# Reading a nanobody interface, swap by swap

An arginine sits on one strand of our target, a positive charge on a surface otherwise rich in glutamates and hydrophobic side chains. The target is an ACT domain-containing protein from a Bacteroidales bacterium, possibly just one domain of it, and the binder is a nanobody.

Target sequence: MLHQISIFIENKPGTLHETLGIIKQENLQIVASSISDTAEYGIYRVITQDPQAAYEALKKHSLTMIMSEVLAISLVNVVGTAADTISLFTQEGLNIEYLYSFMWHQNGILIMRTNDQDKAMEIVRKHQLHCLESADLKF

Starting nanobody: QVQLQESGGGLVQAGGSLRLSCAVSGITISKYASYWYRQAPGKQRELVAIIDEGGHTFYADSAKGRFTISRDNTKNTVYLQMDNLKPEDTAVYYCNADSKRGRYWGQGTQVTVSS

The two are predicted to dock like this:
Amino acid sequence: MLHQISIFIENKPGTLHETLGIIKQENLQIVASSISDTAEYGIYRVITQDPQAAYEALKKHSLTMIMSEVLAISLVNVVGTAADTISLFTQEGLNIEYLYSFMWHQNGILIMRTNDQDKAMEIVRKHQLHCLESADLKF
Amino acid sequence: QVQLQESGGGLVQAGGSLRLSCAVSGITISKYASYWYRQAPGKQRELVAIIDEGGHTFYADSAKGRFTISRDNTKNTVYLQMDNLKPEDTAVYYCNADSKRGRYWGQGTQVTVSS
Repeated sequence: MLHQISIFIENKPGTLHETLGIIKQENLQIVASSISDTAEYGIYRVITQDPQAAYEALKKHSLTMIMSEVLAISLVNVVGTAADTISLFTQEGLNIEYLYSFMWHQNGILIMRTNDQDKAMEIVRKHQLHCLESADLKF
Repeated sequence: QVQLQESGGGLVQAGGSLRLSCAVSGITISKYASYWYRQAPGKQRELVAIIDEGGHTFYADSAKGRFTISRDNTKNTVYLQMDNLKPEDTAVYYCNADSKRGRYWGQGTQVTVSS
């Protein structure tokens, strides 16, 4: 699995821009990111090459953030659609808390967070899905 | 096995205060983020407050300025102090601990705010 940093932001003008300014100030390279908003808050999710170093660098600022393990499924060798891949997990009764995708070295990568990541890894092994590890995230 | 148990809910008049507690066993809460969520009848479960590993706090807009999340690492307990309560705060309140591999939920405690 990969480690993802989630940063909680107020849902008002300029807060994402301020957060991106901090990331730039710390010279962090983003592999992928996603933003989700509600009426009451936002979450900026980032994948970096060295998530622990990124976390420690960001920790020096007044940010509220967490680090999570996320499943990163490569779609290069997957028969069918991304929907078929996702259904492998939901058919086993997993709740998908969120997902997003990005391109990495011309491959589609699906990021998935579930309520039980250990069971998610069992499903990965059962269906021989290709997953990225941190060492795979070379620029 | 990780277990979370909420307590301190009840009936309170508008303008009143309550303190919710979440006793945690099976993990050390200072190593993880802890959350309070709430769910009102007919609504989706929504975030109320977070305290992260480093002790930084974050609040949804509806809670900001009225609610305070805290933790006691020696008791392995997370708290939500709720002041100036309003009828719209009526909900089941859940604590949640976010391990890197999954989330752990309590059973919830009912908070009812009468006008």

Every structure and every effect on binding described here comes from computation, with no experiment behind it.

Each mutant is compared with the template, the best design so far. Numbering runs sequentially along each chain and follows no antibody scheme. Swapped residues belong to the binder, and their partners belong to the target unless marked otherwise.

## 1. Position 101

Arg101, in CDR3, forms salt bridges with the target's Glu69 and Asp118. What happens with lysine in place of Arg101?

Result: No real change in binding is expected, and the template stands. Lysine keeps the Asp118 bridge and a backbone hydrogen bond with Gln117, but only packs against Glu69. The Glu69 bridge seems dispensable.

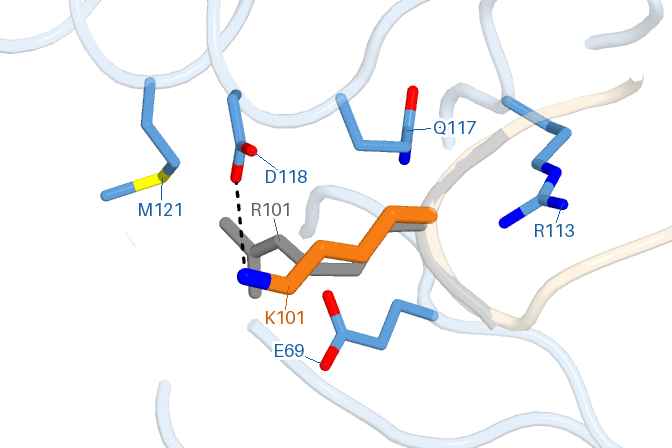
Lysine in place of Arg101 near Glu69, Gln117 and Asp118, with the old side chain gray, the new one orange and target residues blue. Throughout, dashed lines are the polar contacts of just the one model drawn; the text counts only contacts that most of the models share.

## 2. Position 52

Asp52, in CDR2, rests against the target's Thr64 and hydrogen-bonds to the Met65 backbone. How about phenylalanine in place of Asp52?

Result: This is expected to hurt badly. The mutant cannot be placed reliably on the target, so we have no contacts to read. Plausibly the ring is too bulky, and it cannot replace the hydrogen bond.

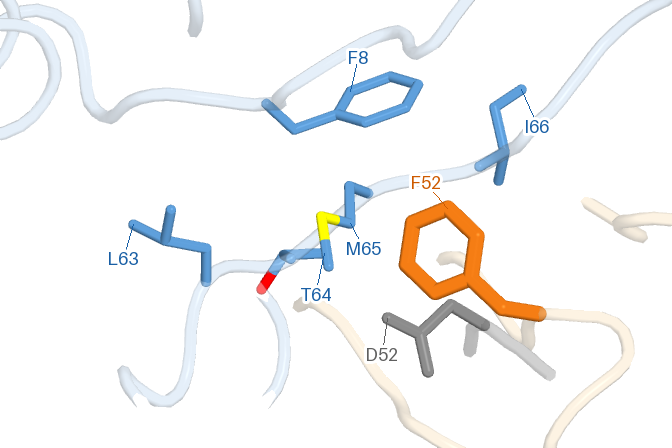
Phenylalanine in place of Asp52, with the target's Thr64, Met65 and Ile66.

## 3. Position 58

Phe58, also in CDR2, lies against Phe8, Ile9, Glu10, Tyr41 and Thr64. What does leucine in place of Phe58 do?

Result: Predicted binding is about the same, so phenylalanine stays. Leucine loses Tyr41 but reaches the other partners, suggesting that this patch needs hydrophobic bulk without insisting on a ring.

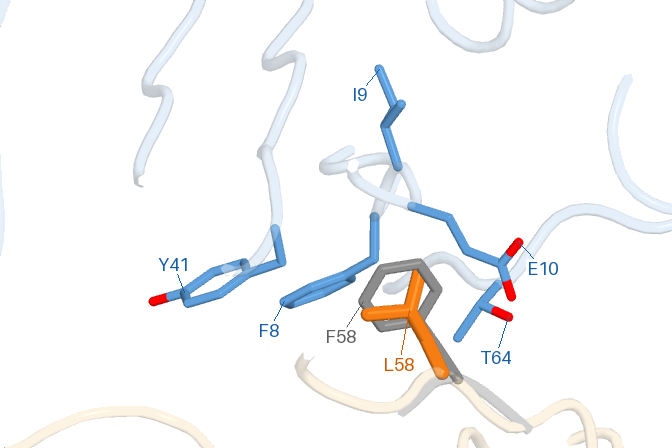
Leucine in place of Phe58, among the target's Phe8, Ile9, Glu10, Tyr41 and Thr64.

## 4. Position 98

Asp98, in CDR3, makes a salt bridge with the target's Arg113. What would you predict for tyrosine in place of Asp98?

Result: Expect it to hurt severely. No trustworthy bound structure emerges. Lost charge and added bulk could both be responsible, and this swap cannot separate them.

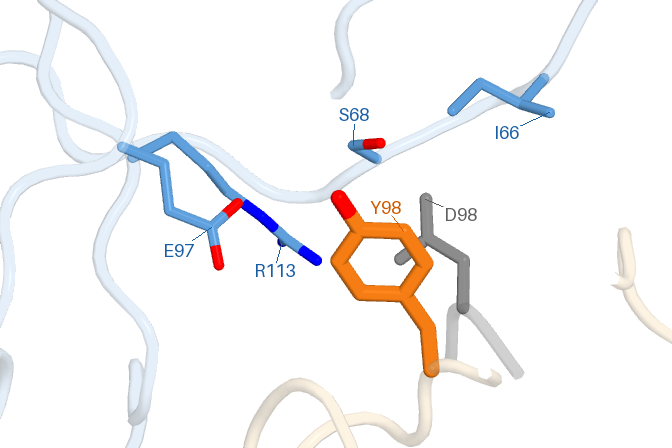
Tyrosine in place of Asp98, laid onto the template's pose near Ile66, Glu97 and Arg113.

## 5. Position 56

His56, in CDR2, hydrogen-bonds to the Leu63 backbone and packs against Leu63 and Thr64. How does threonine in place of His56 fare?

Result: It is expected neither to help nor to hurt, and is not adopted. Threonine touches only Thr64, and the binder's Glu53 loses its hydrogen bond to Tyr55. These interactions apparently contribute little.

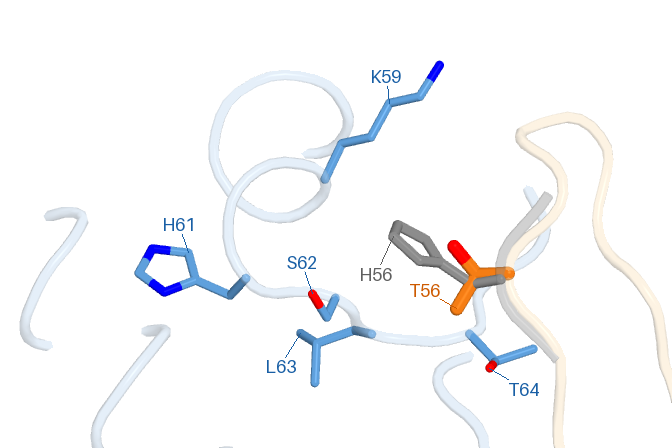
Threonine in place of His56, beside the target's His61, Leu63 and Thr64.

## 6. Position 100

Lys100, in CDR3, packs against Glu69 and hydrogen-bonds through its backbone to Glu69 and Arg113. What follows from histidine in place of Lys100?

Result: The swap is expected to help, and this mutant becomes the template. Histidine settles against His3 and Met67, making a backbone-to-backbone hydrogen bond with Met67. The binder's Asp98 now touches Ile66 and its Tyr35 touches Phe8, while Arg101 gives up its salt bridges. The gain may come from the loop's new seating more than from the ring itself.

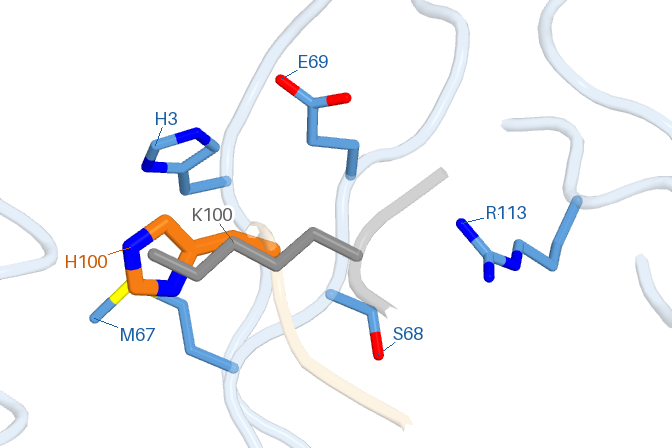
Histidine in place of Lys100, with the target's His3, Met67, Glu69 and Arg113.

## 7. Position 103

Arg103, in CDR3, forms a salt bridge with Glu97 but also lies near the like-charged Arg113. Which way does phenylalanine in place of Arg103 tip the balance?

Result: It is expected to hurt a great deal. The ring packs against both residues, but the bridge is gone, and the binder's His100 loses touch with His3. The attraction to Glu97 probably outweighs any repulsion from Arg113.

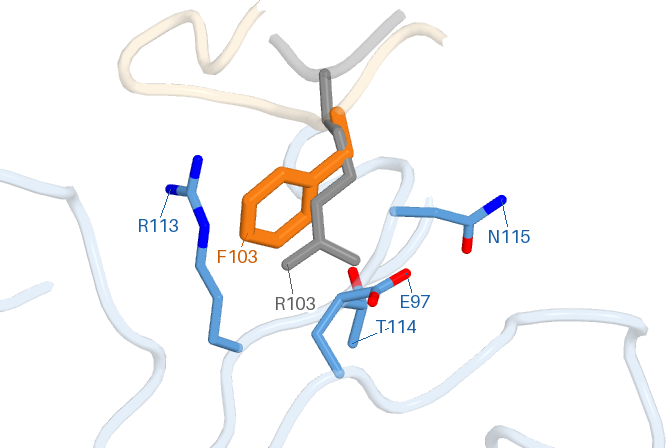
Phenylalanine in place of Arg103 near Glu97 and Arg113, with the template laid onto the mutant's pose.

## 8. Position 98

Asp98 now packs against Ile66 as well as pairing with Arg113. What about asparagine in place of Asp98, similar in shape but neutral?

Result: Even this is expected to hurt heavily. Asparagine hydrogen-bonds to Arg113 but leaves Ile66, and the binder's His100 loses its backbone bond with Met67. Since size hardly changes, the missing charge is the likely cause.

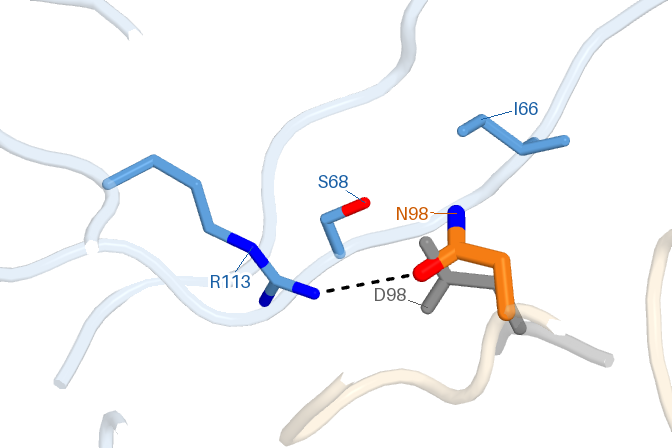
Asparagine in place of Asp98, with the target's Ile66, Ser68 and Arg113.

## 9. Position 52

Recall that Asp52 touches Thr64 and bonds to the Met65 backbone. What do we get with glutamate in place of Asp52, the same charge on a longer arm?

Result: The extra length is expected to hurt greatly. Glutamate still meets Thr64, but the hydrogen bond disappears, and the binder's Tyr35 and Ile50 lose packing contacts. Both swaps here suggest a tight spot suited to aspartate's short reach.

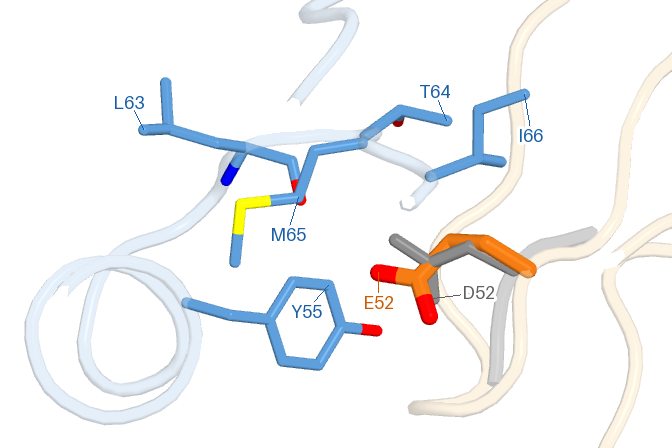
Glutamate in place of Asp52, beside the target's Thr64, Met65 and Ile66.

## 10. Position 99

Ser99, in CDR3, only grazes Ile66 and Met67. What comes of glycine in place of Ser99?

Result: This is expected to hurt. Glycine just brushes Arg113, while the binder's Asp98 comes off Ile66 and its His100 off His3. Serine's own contacts hardly explain the loss, so perhaps glycine's flexibility unsettles the loop.

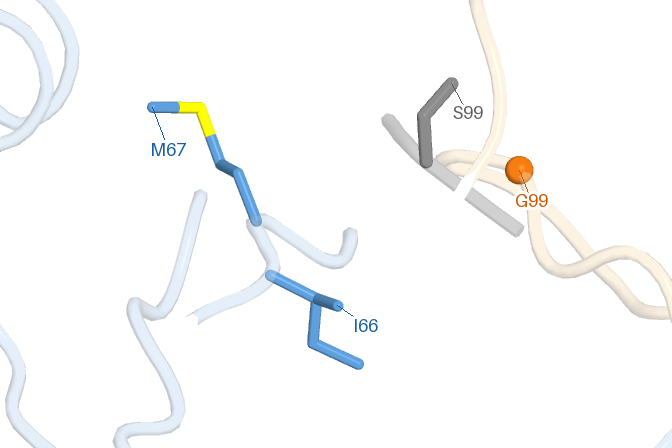
Glycine in place of Ser99, near the target's Ile66 and Met67.

## 11. Position 35

Tyr35, in CDR1, packs against Phe8 and Ile66. What is your guess for leucine in place of Tyr35?

Result: Leucine is expected to help, giving us a new template. It touches only Ile66, and the binder's Glu53 loses its bond to Tyr55, so the contacts do not explain the gain. A smaller, wholly nonpolar side chain may simply fit better beside Ile66.

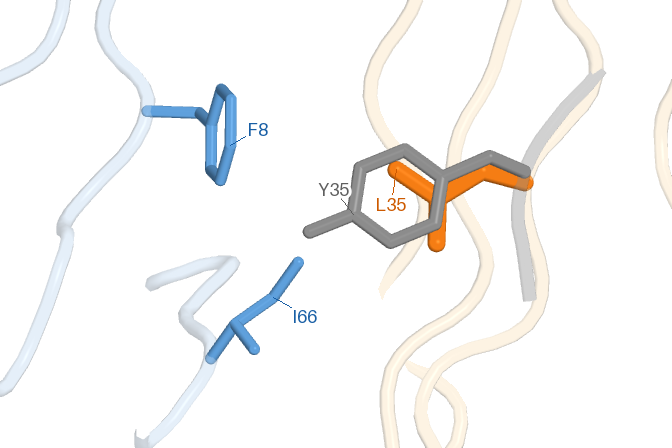
Leucine in place of Tyr35, with the target's Phe8 and Ile66.

## 12. Position 35

Leu35 rests on Ile66. Does isoleucine in place of Leu35 make a difference?

Result: Essentially none is expected, and leucine remains. Isoleucine makes the same contact, so size and hydrophobicity seem to matter more than branching.

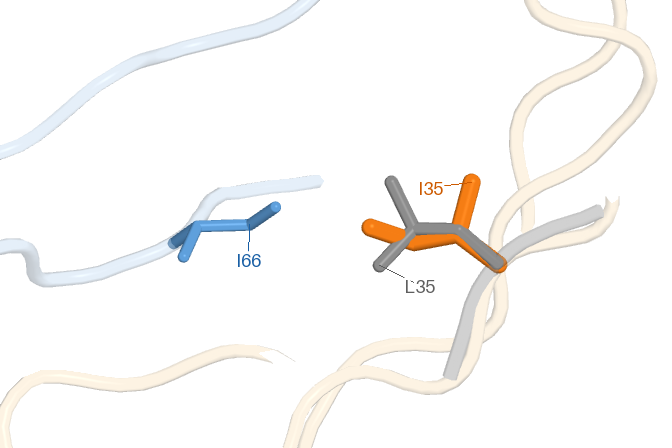
Isoleucine in place of Leu35, against the target's Ile66.

## 13. Position 100

His100 packs against His3 and Met67 and bonds to the Met67 backbone. What happens if we now put lysine in place of His100?

Result: Binding is expected to stay level, and the template keeps histidine. This time lysine adopts histidine's contacts and adds a hydrogen bond to Gln52. With the binder's Leu35 present, either residue appears able to take this seat, so histidine's earlier advantage seems to depend on context.

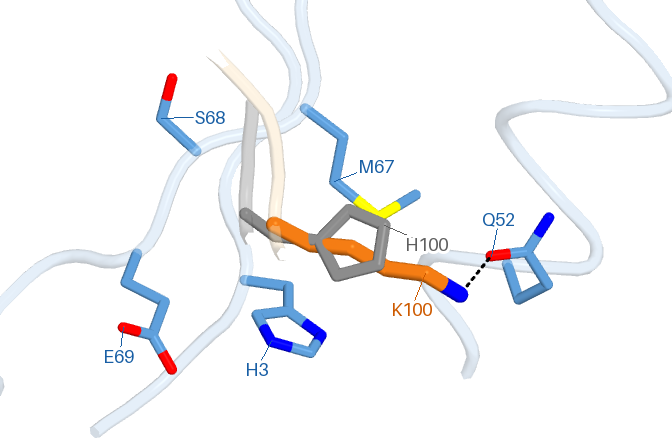
Lysine in place of His100, with the target's His3, Gln52 and Met67.

## 14. Position 33

Ala33, in CDR1, packs against Ile66. How does glutamine in place of Ala33 work out?

Result: We expect it to hurt. Glutamine keeps Ile66 and gains a hydrogen bond to Tyr55, but the binder's Asp98 loses its own Ile66 contact. The larger, polar side chain may crowd this hydrophobic spot.

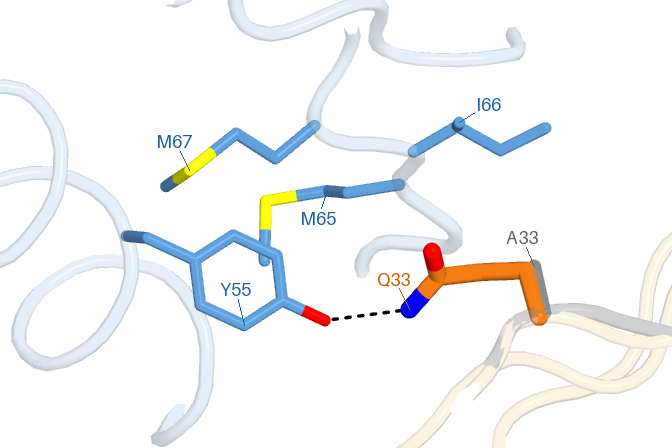
Glutamine in place of Ala33, near the target's Tyr55 and Ile66.

## 15. Position 98

Asp98 still touches Ile66 and pairs with Arg113. And glutamine in place of Asp98?

Result: The swap is expected to hurt. Glutamine preserves the Ile66 packing but makes no bond to Arg113. Every neutral residue tried here falls short, which points to the negative charge.

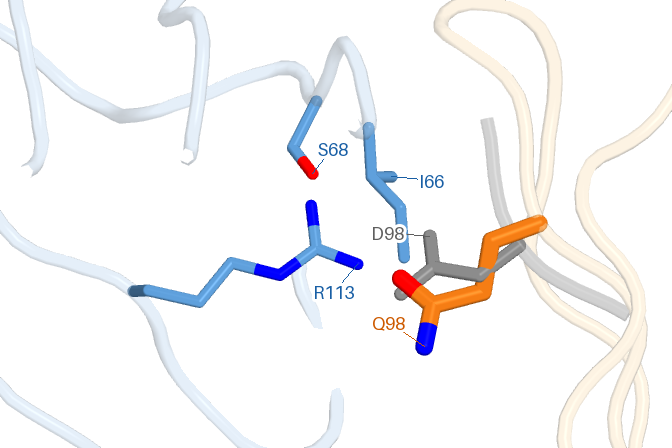
Glutamine in place of Asp98, with the target's Ile66, Ser68 and Arg113.

## 16. Position 99

Ser99 makes only glancing contact with Ile66 and Met67. What does glutamate in place of Ser99 bring?

Result: It is expected to hurt sharply. The binder shifts, and glutamate forms a salt bridge with Arg45, hydrogen-bonds to Ser6 and packs against the target's Ile43 and Tyr98. The binder's His100 loses His3 and its Met67 backbone bond. A long, charged side chain probably does not fit the earlier pose, and its new contacts fail to compensate.

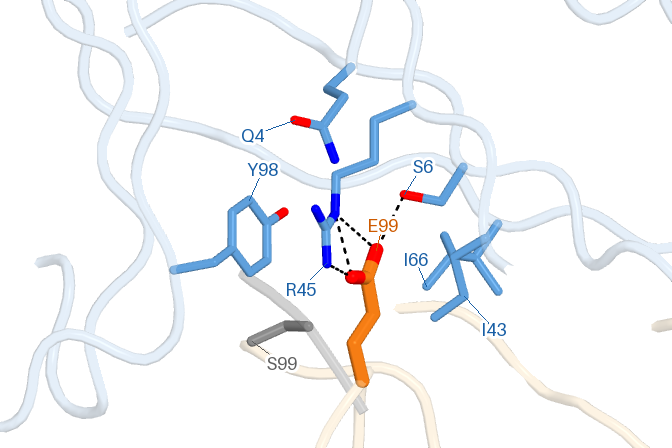
Glutamate in place of Ser99 near Ser6, Ile43, Arg45 and Tyr98, with the template laid onto the mutant's pose.

## What this target wants

The best design carries leucine in place of Tyr35 and histidine in place of Lys100. It is predicted to bind far better than the starting nanobody, with a confidently modelled interface.

Final nanobody: QVQLQESGGGLVQAGGSLRLSCAVSGITISKYASLWYRQAPGKQRELVAIIDEGGHTFYADSAKGRFTISRDNTKNTVYLQMDNLKPEDTAVYYCNADSHRGRYWGQGTQVTVSS

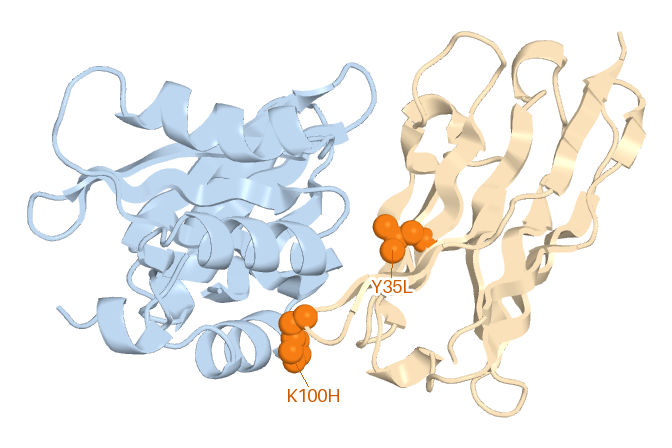
The final complex, with the target pale blue, the binder pale orange and the changed side chains as orange spheres.

The predictions favor specific polar anchors: binder Asp98 for the target's Arg113, Arg103 for Glu97, and a short Asp52 for the Met65 backbone. Around the target's Ile66, they favor a small alanine at binder position 33 and leucine or isoleucine at 35. Position 58 takes phenylalanine or leucine against the Phe8 patch. Position 100 is best seated against His3 and Met67, as histidine or, alongside Leu35, lysine. Positions 56 and 101 tolerate the swaps tried.

The predictions argue against neutralizing position 98, enlarging 33 or 52, trading Arg103 for phenylalanine, and replacing Ser99 with glycine or glutamate. A new hydrogen bond or salt bridge is unlikely to pay if it disturbs the fit around it.